The starting design is a 63-residue minibinder that lies against beta-lactamase OXA-11 of Pseudomonas aeruginosa, mainly along the binder's third helix.

Target sequence: SITENTSWNKEFSAEAVNGVFVLCKSSSKSCATNDLARASKEYLPASTFKIPNAIIGLETGVIKNEHQVFKWDGKPRAMKQWERDLTLRGAIQVSAVPVFQQIAREVGEVRMQKYLKKFSYGSQNISGGIDKFWLEDQLRISAVNQVEFLESLYLNKLSASKENQLIVKEALVTEAAPEYLVHSKTGFSGVGTESNPGVAWWVGWVEKETEVYFFAFNMDIDNESKLPLRKSIPTKIMESEGIIGG

Starting binder: SMLAEIEYLMSMLDPDDEIDRKNLDTVRAFLRNGKTERTLSKIIAILKYLLWRKENRGDDVDN

That helix presents Arg38, Lys42, Ile46, Lys48, Tyr49, Trp52 and Asn56, while the second helix and the tail add further contacts. All structures and outcomes here are computed predictions, with nothing measured in a laboratory.

## Candidate 1

Lys48→Arg and Asn56→Glu replace a lysine salt-bridged to the target's Glu66 and Glu170 and an asparagine hydrogen-bonded to its Arg84. The pair ranks far worse than the start. The binder cannot be placed reliably, so contacts offer no explanation.

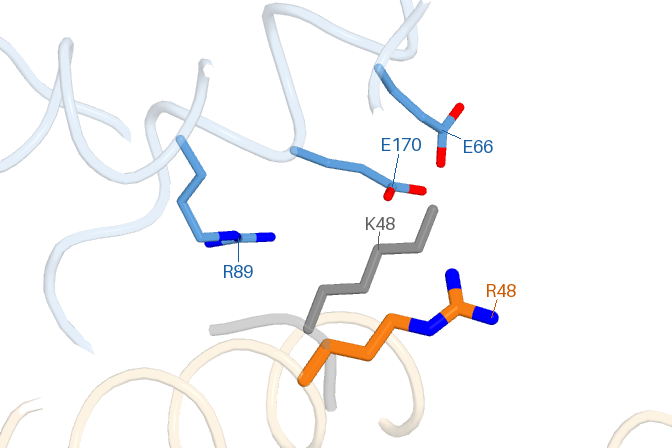
Lys48→Arg, with the old side chain gray, the new one orange, and target Glu66, Arg89 and Glu170 blue. In every panel, a dashed line is a polar contact in that particular model; the description keeps to bonds found in a majority of the models.

## Candidate 2

Asp62→Gln and Asn63→Val alter the tail, where Asp62 bonds with target Thr186 and Lys231, and Asn63 grazes target Ser47 and Ser95. The change is predicted to be neutral, and the start is retained. Gln62 loses those bonds, but Val63's backbone hydrogen-bonds to target Lys185 and Thr186, perhaps compensating.

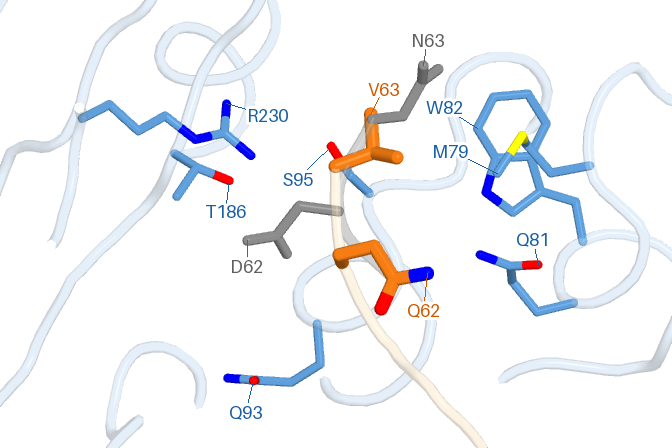
Asp62→Gln and Asn63→Val near target Gln81, Ser95 and Thr186.

## Candidate 3

Lys48→Tyr removes the charge facing the target's two glutamates, and Trp52→Gln removes a ring resting on its Arg89, Gly90 and Gln93. This candidate comes out far behind in the prediction. No dependable binding arrangement emerges, and either swap could be responsible.

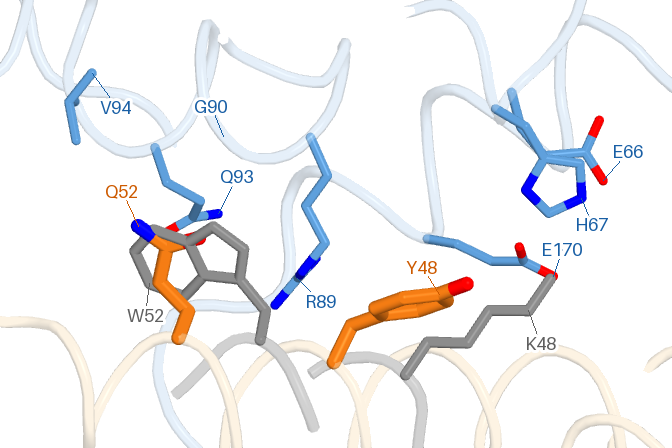
Lys48→Tyr and Trp52→Gln with target Glu66, Arg89, Gln93 and Glu170.

## Candidate 4

Thr26→Ile changes a second-helix residue with no steady partner, while Asp62→Leu gives up the bonds to target Thr186 and Lys231. The result ranks better and becomes the best design so far, carrying both swaps forward. Ile26 nestles against target Ala176, Ala177 and Pro178, a nonpolar patch that plausibly suits isoleucine, and Leu62 meets target Gln81.

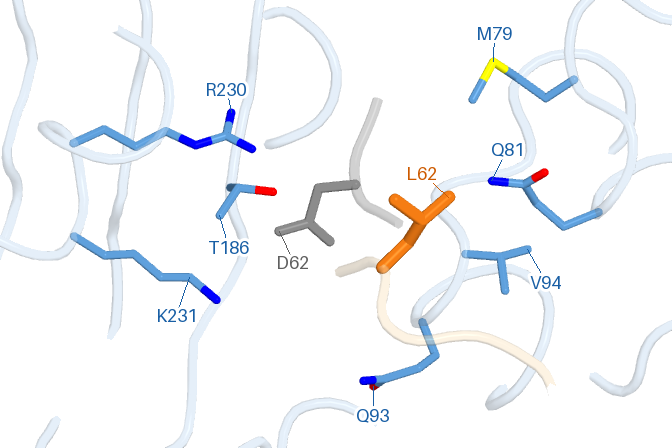
Asp62→Leu among target Gln81, Thr186 and Lys231.

## Candidate 5

Trp52→Lys puts a flexible, charged chain where the ring covers target Arg89, Gly90 and Gln93. Binding is predicted to be far weaker. The binder's placement becomes uncertain, probably because lysine cannot supply the broad, flat face that fits over a glycine in a helix.

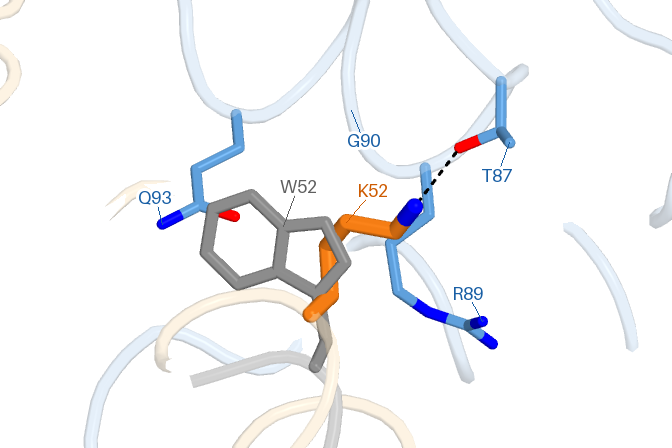
Trp52→Lys beside target Arg89, Gly90 and Gln93.

## Candidate 6

Trp52→Ser removes the same ring, and Asn63→Glu changes a terminal residue now contacting target Gln93, Thr174 and Thr186. Together they are computed to be strongly unfavorable. Ser52 only brushes target Arg89, and Glu63 hardly reaches target Lys80, suggesting a lost grip at both sites.

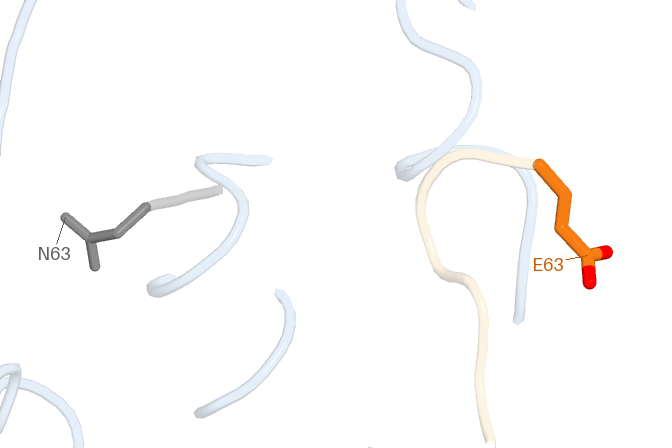
Asn63→Glu, with the old binder overlaid on the new pose and no target residue near enough to draw.

## Candidate 7

Lys42→Tyr changes a residue lying against target Leu181 and Glu207, and Leu62→Phe enlarges one touching target Gln81. The candidate ranks far worse. Both rings keep those partners, but binder Ile26 and Ala29 lose target Pro178, so accommodating the bulk may displace the second helix.

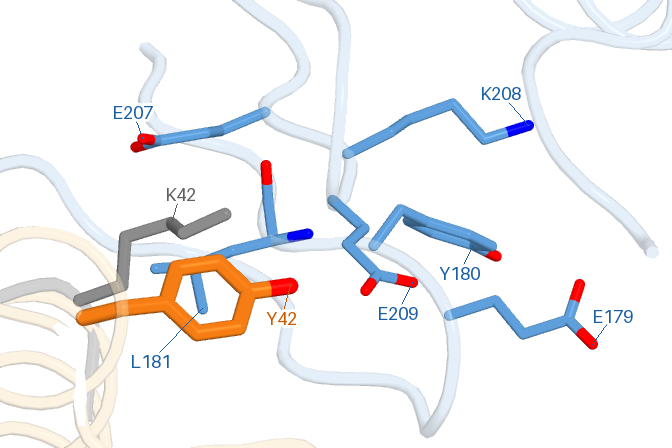
Lys42→Tyr with target Leu181 and Glu207.

## Candidate 8

Trp52→Tyr offers target Arg89, Gly90 and Gln93 a smaller aromatic ring. It ranks about level with the best design so far and is not kept. Tyrosine covers the same residues, which suggests that an aromatic face matters more here than tryptophan itself.

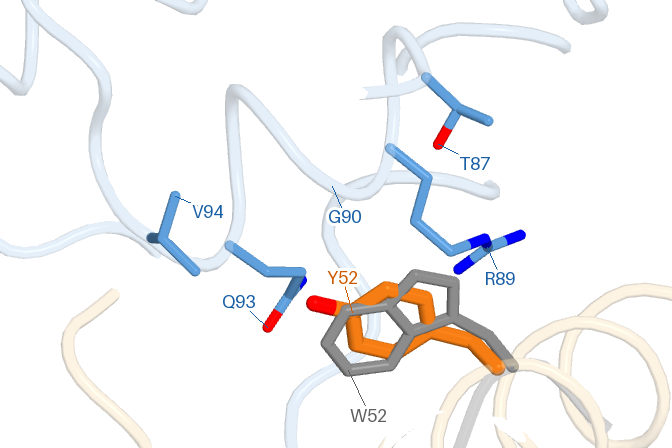
Trp52→Tyr against target Arg89, Gly90 and Gln93.

## Candidate 9

Ala29→Arg lengthens a small side chain that touches target Pro178. The swap is predicted to be deleterious. Arg29 still reaches the proline, but binder Ile26 loses target Ala177 and binder Asn33 loses target Glu209. A small residue may let this helix sit closer.

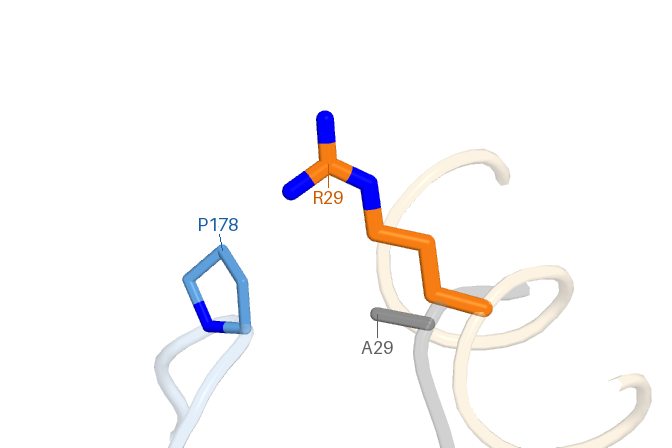
Ala29→Arg next to target Pro178.

## Candidate 10

Lys48→Asn shortens and neutralizes the residue bridging target Glu66 and Glu170. This design is predicted to bind much more weakly. Asn48 hydrogen-bonds to Glu170, but the salt bridges are gone, implying that this acidic pair favors lysine's combination of reach and charge.

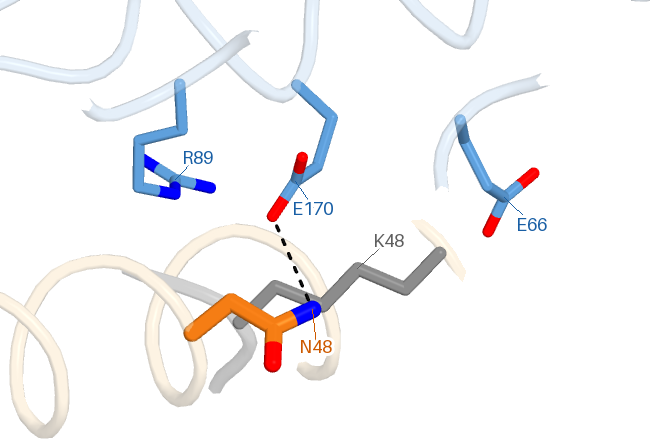
Lys48→Asn with target Glu66, Arg89 and Glu170.

## Candidate 11

Asn33→His alters a contact with target Glu209, while Trp52→Ser takes the ring off target Arg89, Gly90 and Gln93. In the prediction, the pair falls far behind. His33 keeps its partner, whereas Ser52 offers just a hydrogen bond to Gln93. The missing ring is the likelier cause, given the result of Trp52→Lys alone.

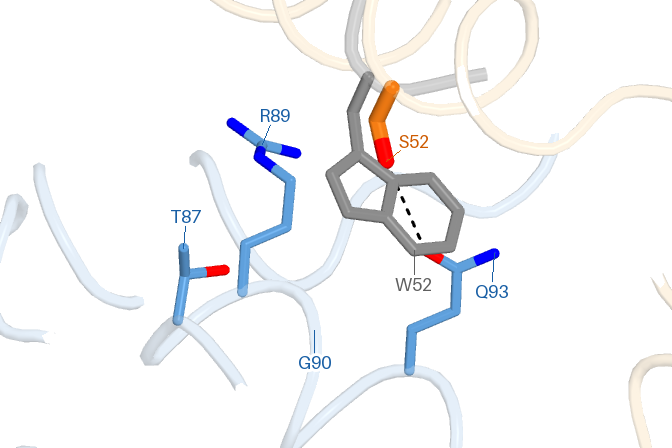
Trp52→Ser near target Arg89, Gly90 and Gln93.

## Candidate 12

Asp60→Pro stiffens a tail position without a steady contact, and Asn63→Phe replaces the residue hydrogen-bonded to target Gln93 and Thr186. The combination ranks worse. Pro60 skims target Gln81, and Phe63 leans on target Gln81 and Val94, which may not repay the lost hydrogen bonds.

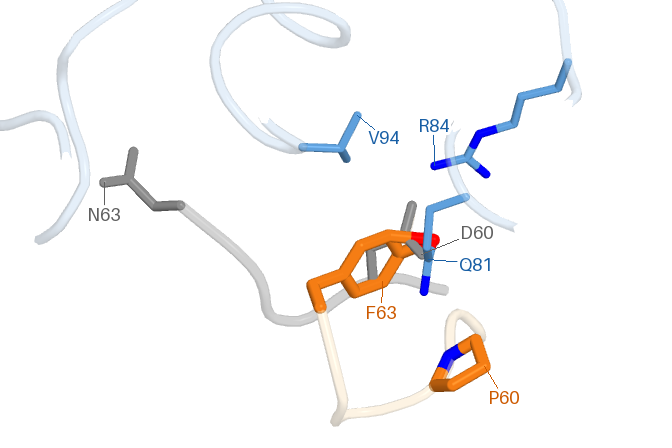
Asp60→Pro and Asn63→Phe near target Gln81, Arg84 and Val94, with the old binder overlaid on the new pose.

## Candidate 13

Tyr49→Asn removes a ring that spans target Val173 through Ala176 and hydrogen-bonds to the backbone of Thr174. The computed effect is highly unfavorable. Of that stretch, Asn49 reaches only Val173. It is probably too short to cover the strand or make the same bond.

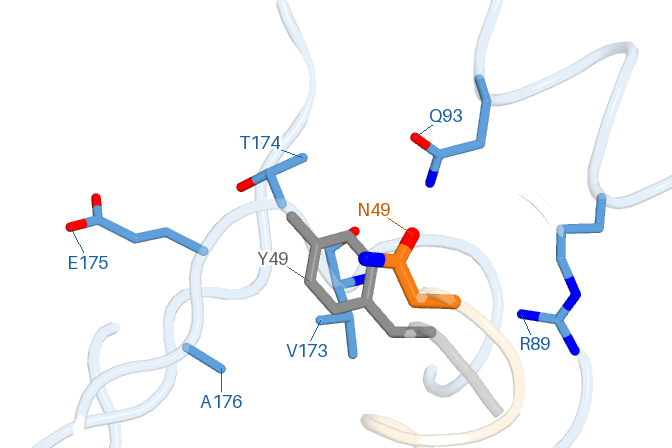
Tyr49→Asn along target Val173, Thr174, Glu175 and Ala176.

## Candidate 14

Ile46→Tyr enlarges a residue seated on target Ala176 and Leu181, and Asn63→Tyr changes the terminal contact with target Gln93, Thr174 and Thr186. This pairing ranks far worse. Tyr46 keeps its partners and Tyr63 shifts to target Met79 and Phe188, but binder Tyr49 loses target Glu175 and Ala176. Crowding between Tyr46 and Tyr49 is one possibility, though neither swap is isolated.

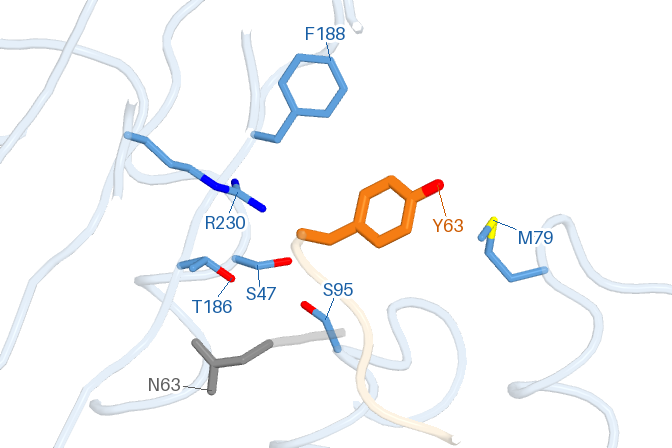
Asn63→Tyr near target Met79, Thr186 and Phe188, with the old binder overlaid on the new pose.

## Candidate 15

Leu62→Asn makes the contact with target Gln81 polar, and Asn63→Gln extends the residue bonded to target Gln93 and Thr186. The candidate comes out behind in the prediction. Asn62 hydrogen-bonds to target Arg230, and Gln63 meets target Trp82 and Val97. However, the binder's second helix loses contacts, which may outweigh the tail's gains.

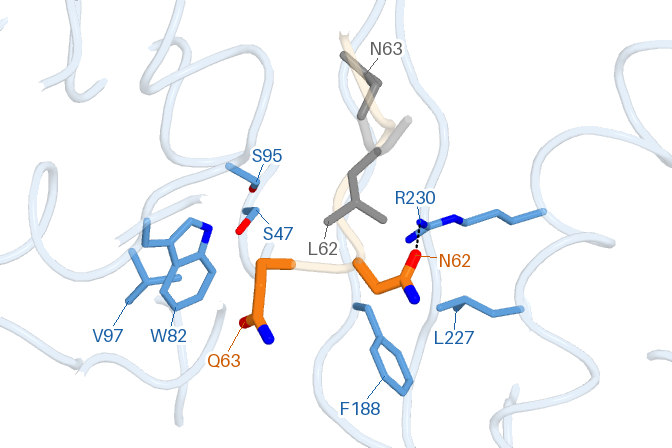
Leu62→Asn and Asn63→Gln near target Trp82, Val97 and Arg230, with the old binder overlaid on the new pose.

## Candidate 16

Leu62→Asp returns the residue touching target Gln81 to its starting identity. The swap is predicted to be neutral, and leucine stays. Asp62 regains its bonds to target Thr186 and Lys231. Because this design differs from the start only by Thr26→Ile, isoleucine appears to account for the gain in candidate 4.

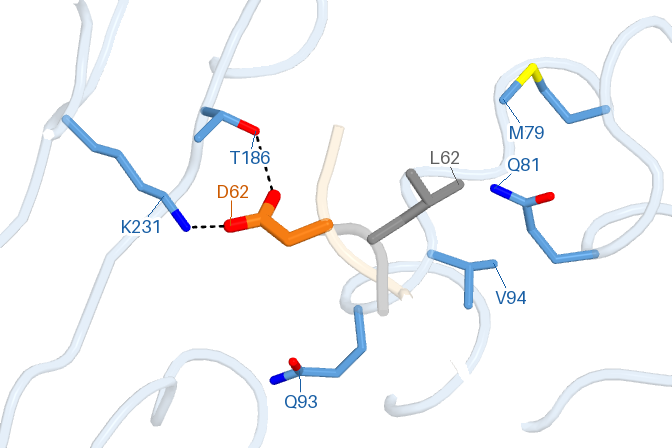
Leu62→Asp among target Gln81, Thr186 and Lys231.

## Candidate 17

Lys42→Val shortens the side chain on target Leu181 and Glu207, and Asn63→Gln again alters the link to target Gln93 and Thr186. The ranking hardly moves, and neither swap is kept. Val42 still touches Glu207, while Gln63 makes only glancing contacts, so both the lysine's charge and the terminal bonds seem dispensable.

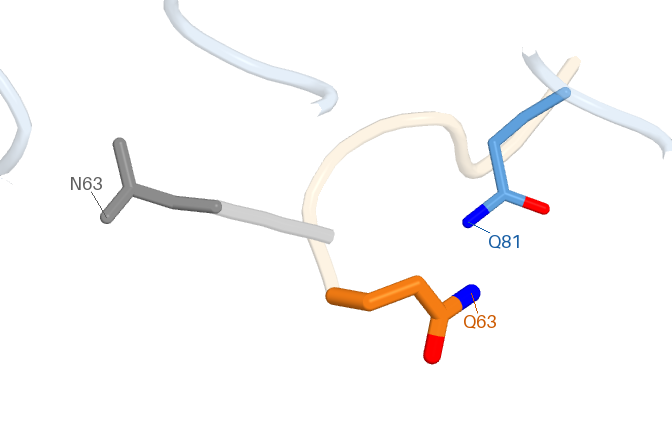
Asn63→Gln near target Gln81, with the old binder overlaid on the new pose.

## Candidate 18

Lys42→Arg changes the basic residue on target Leu181 and Glu207, and Asp60→Glu lengthens an acid with no steady partner. Predicted to bind more tightly, this becomes the best design so far. Arg42 forms a salt bridge with Glu207 and hydrogen-bonds to the target backbone at Lys208 and Glu209, while Glu60 just grazes target Gln81. Arginine's branched tip can donate hydrogen bonds in several directions, a plausible explanation, although the swaps are not tested separately.

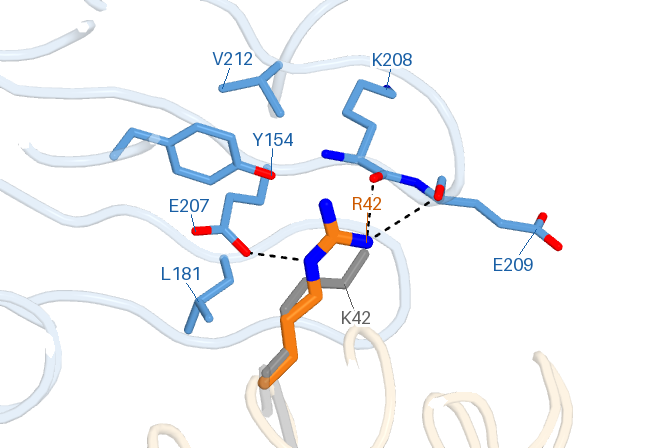
Lys42→Arg with target Leu181, Glu207, Lys208 and Glu209.

## Candidate 19

Asp59→Val removes the tail's salt bridge to target Arg84. It ranks slightly better and is carried forward. Val59 only brushes target Gln81, Arg84 and Val94, while binder Leu62 gains contact with target Trp82. The tail may settle differently, but the contacts do not clearly explain this small gain.

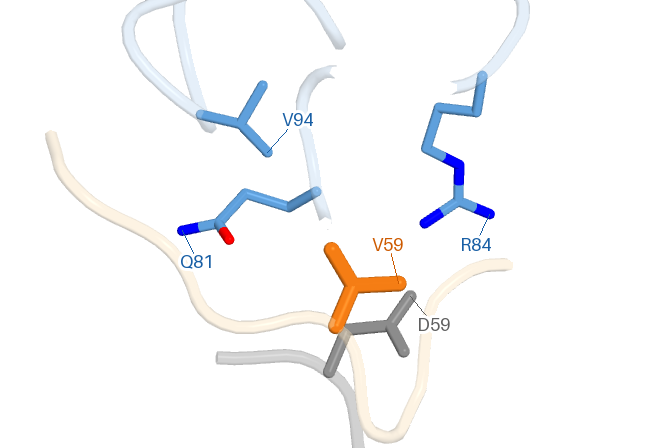
Asp59→Val near target Gln81, Arg84 and Val94.

## The final design

Candidate 19 is the best overall and ranks far better than the start. It combines Thr26→Ile, Lys42→Arg, Asp59→Val, Asp60→Glu and Asp62→Leu.

Final binder: SMLAEIEYLMSMLDPDDEIDRKNLDIVRAFLRNGKTERTLSRIIAILKYLLWRKENRGVEVLN

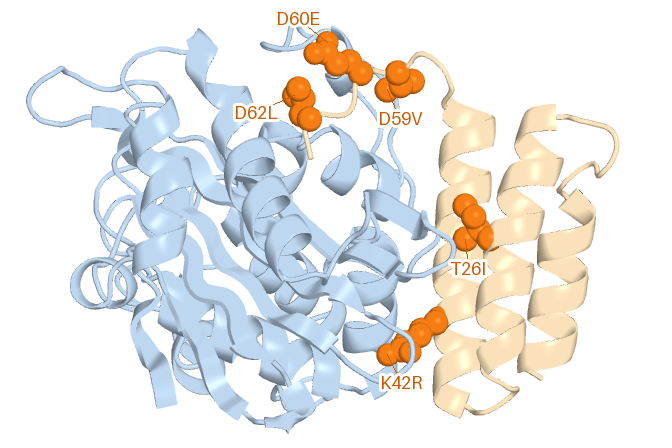
The final complex, with the target pale blue, the binder pale orange, and side chains that differ from the start as orange spheres.

## What this target wants

The predictions favor a binder anchored by its third helix: lysine at 48 for target Glu66 and Glu170, tyrosine at 49 along target Val173 to Ala176, and tryptophan or tyrosine at 52 over target Gly90. Around this core, they favor nonpolar isoleucine at 26 for the patch by target Pro178. The highest-ranked designs also keep isoleucine at 46 and have arginine at 42, facing target Glu207.

The changes to avoid are replacing Lys48, removing the ring at 49 or 52, and putting bulky arginine at 29. Tyrosine at 42 or 46 is suspect too, though each appears only alongside another swap. The tail accepts more varied chemistry, but new contacts there tend to bring no predicted benefit when the helices lose theirs.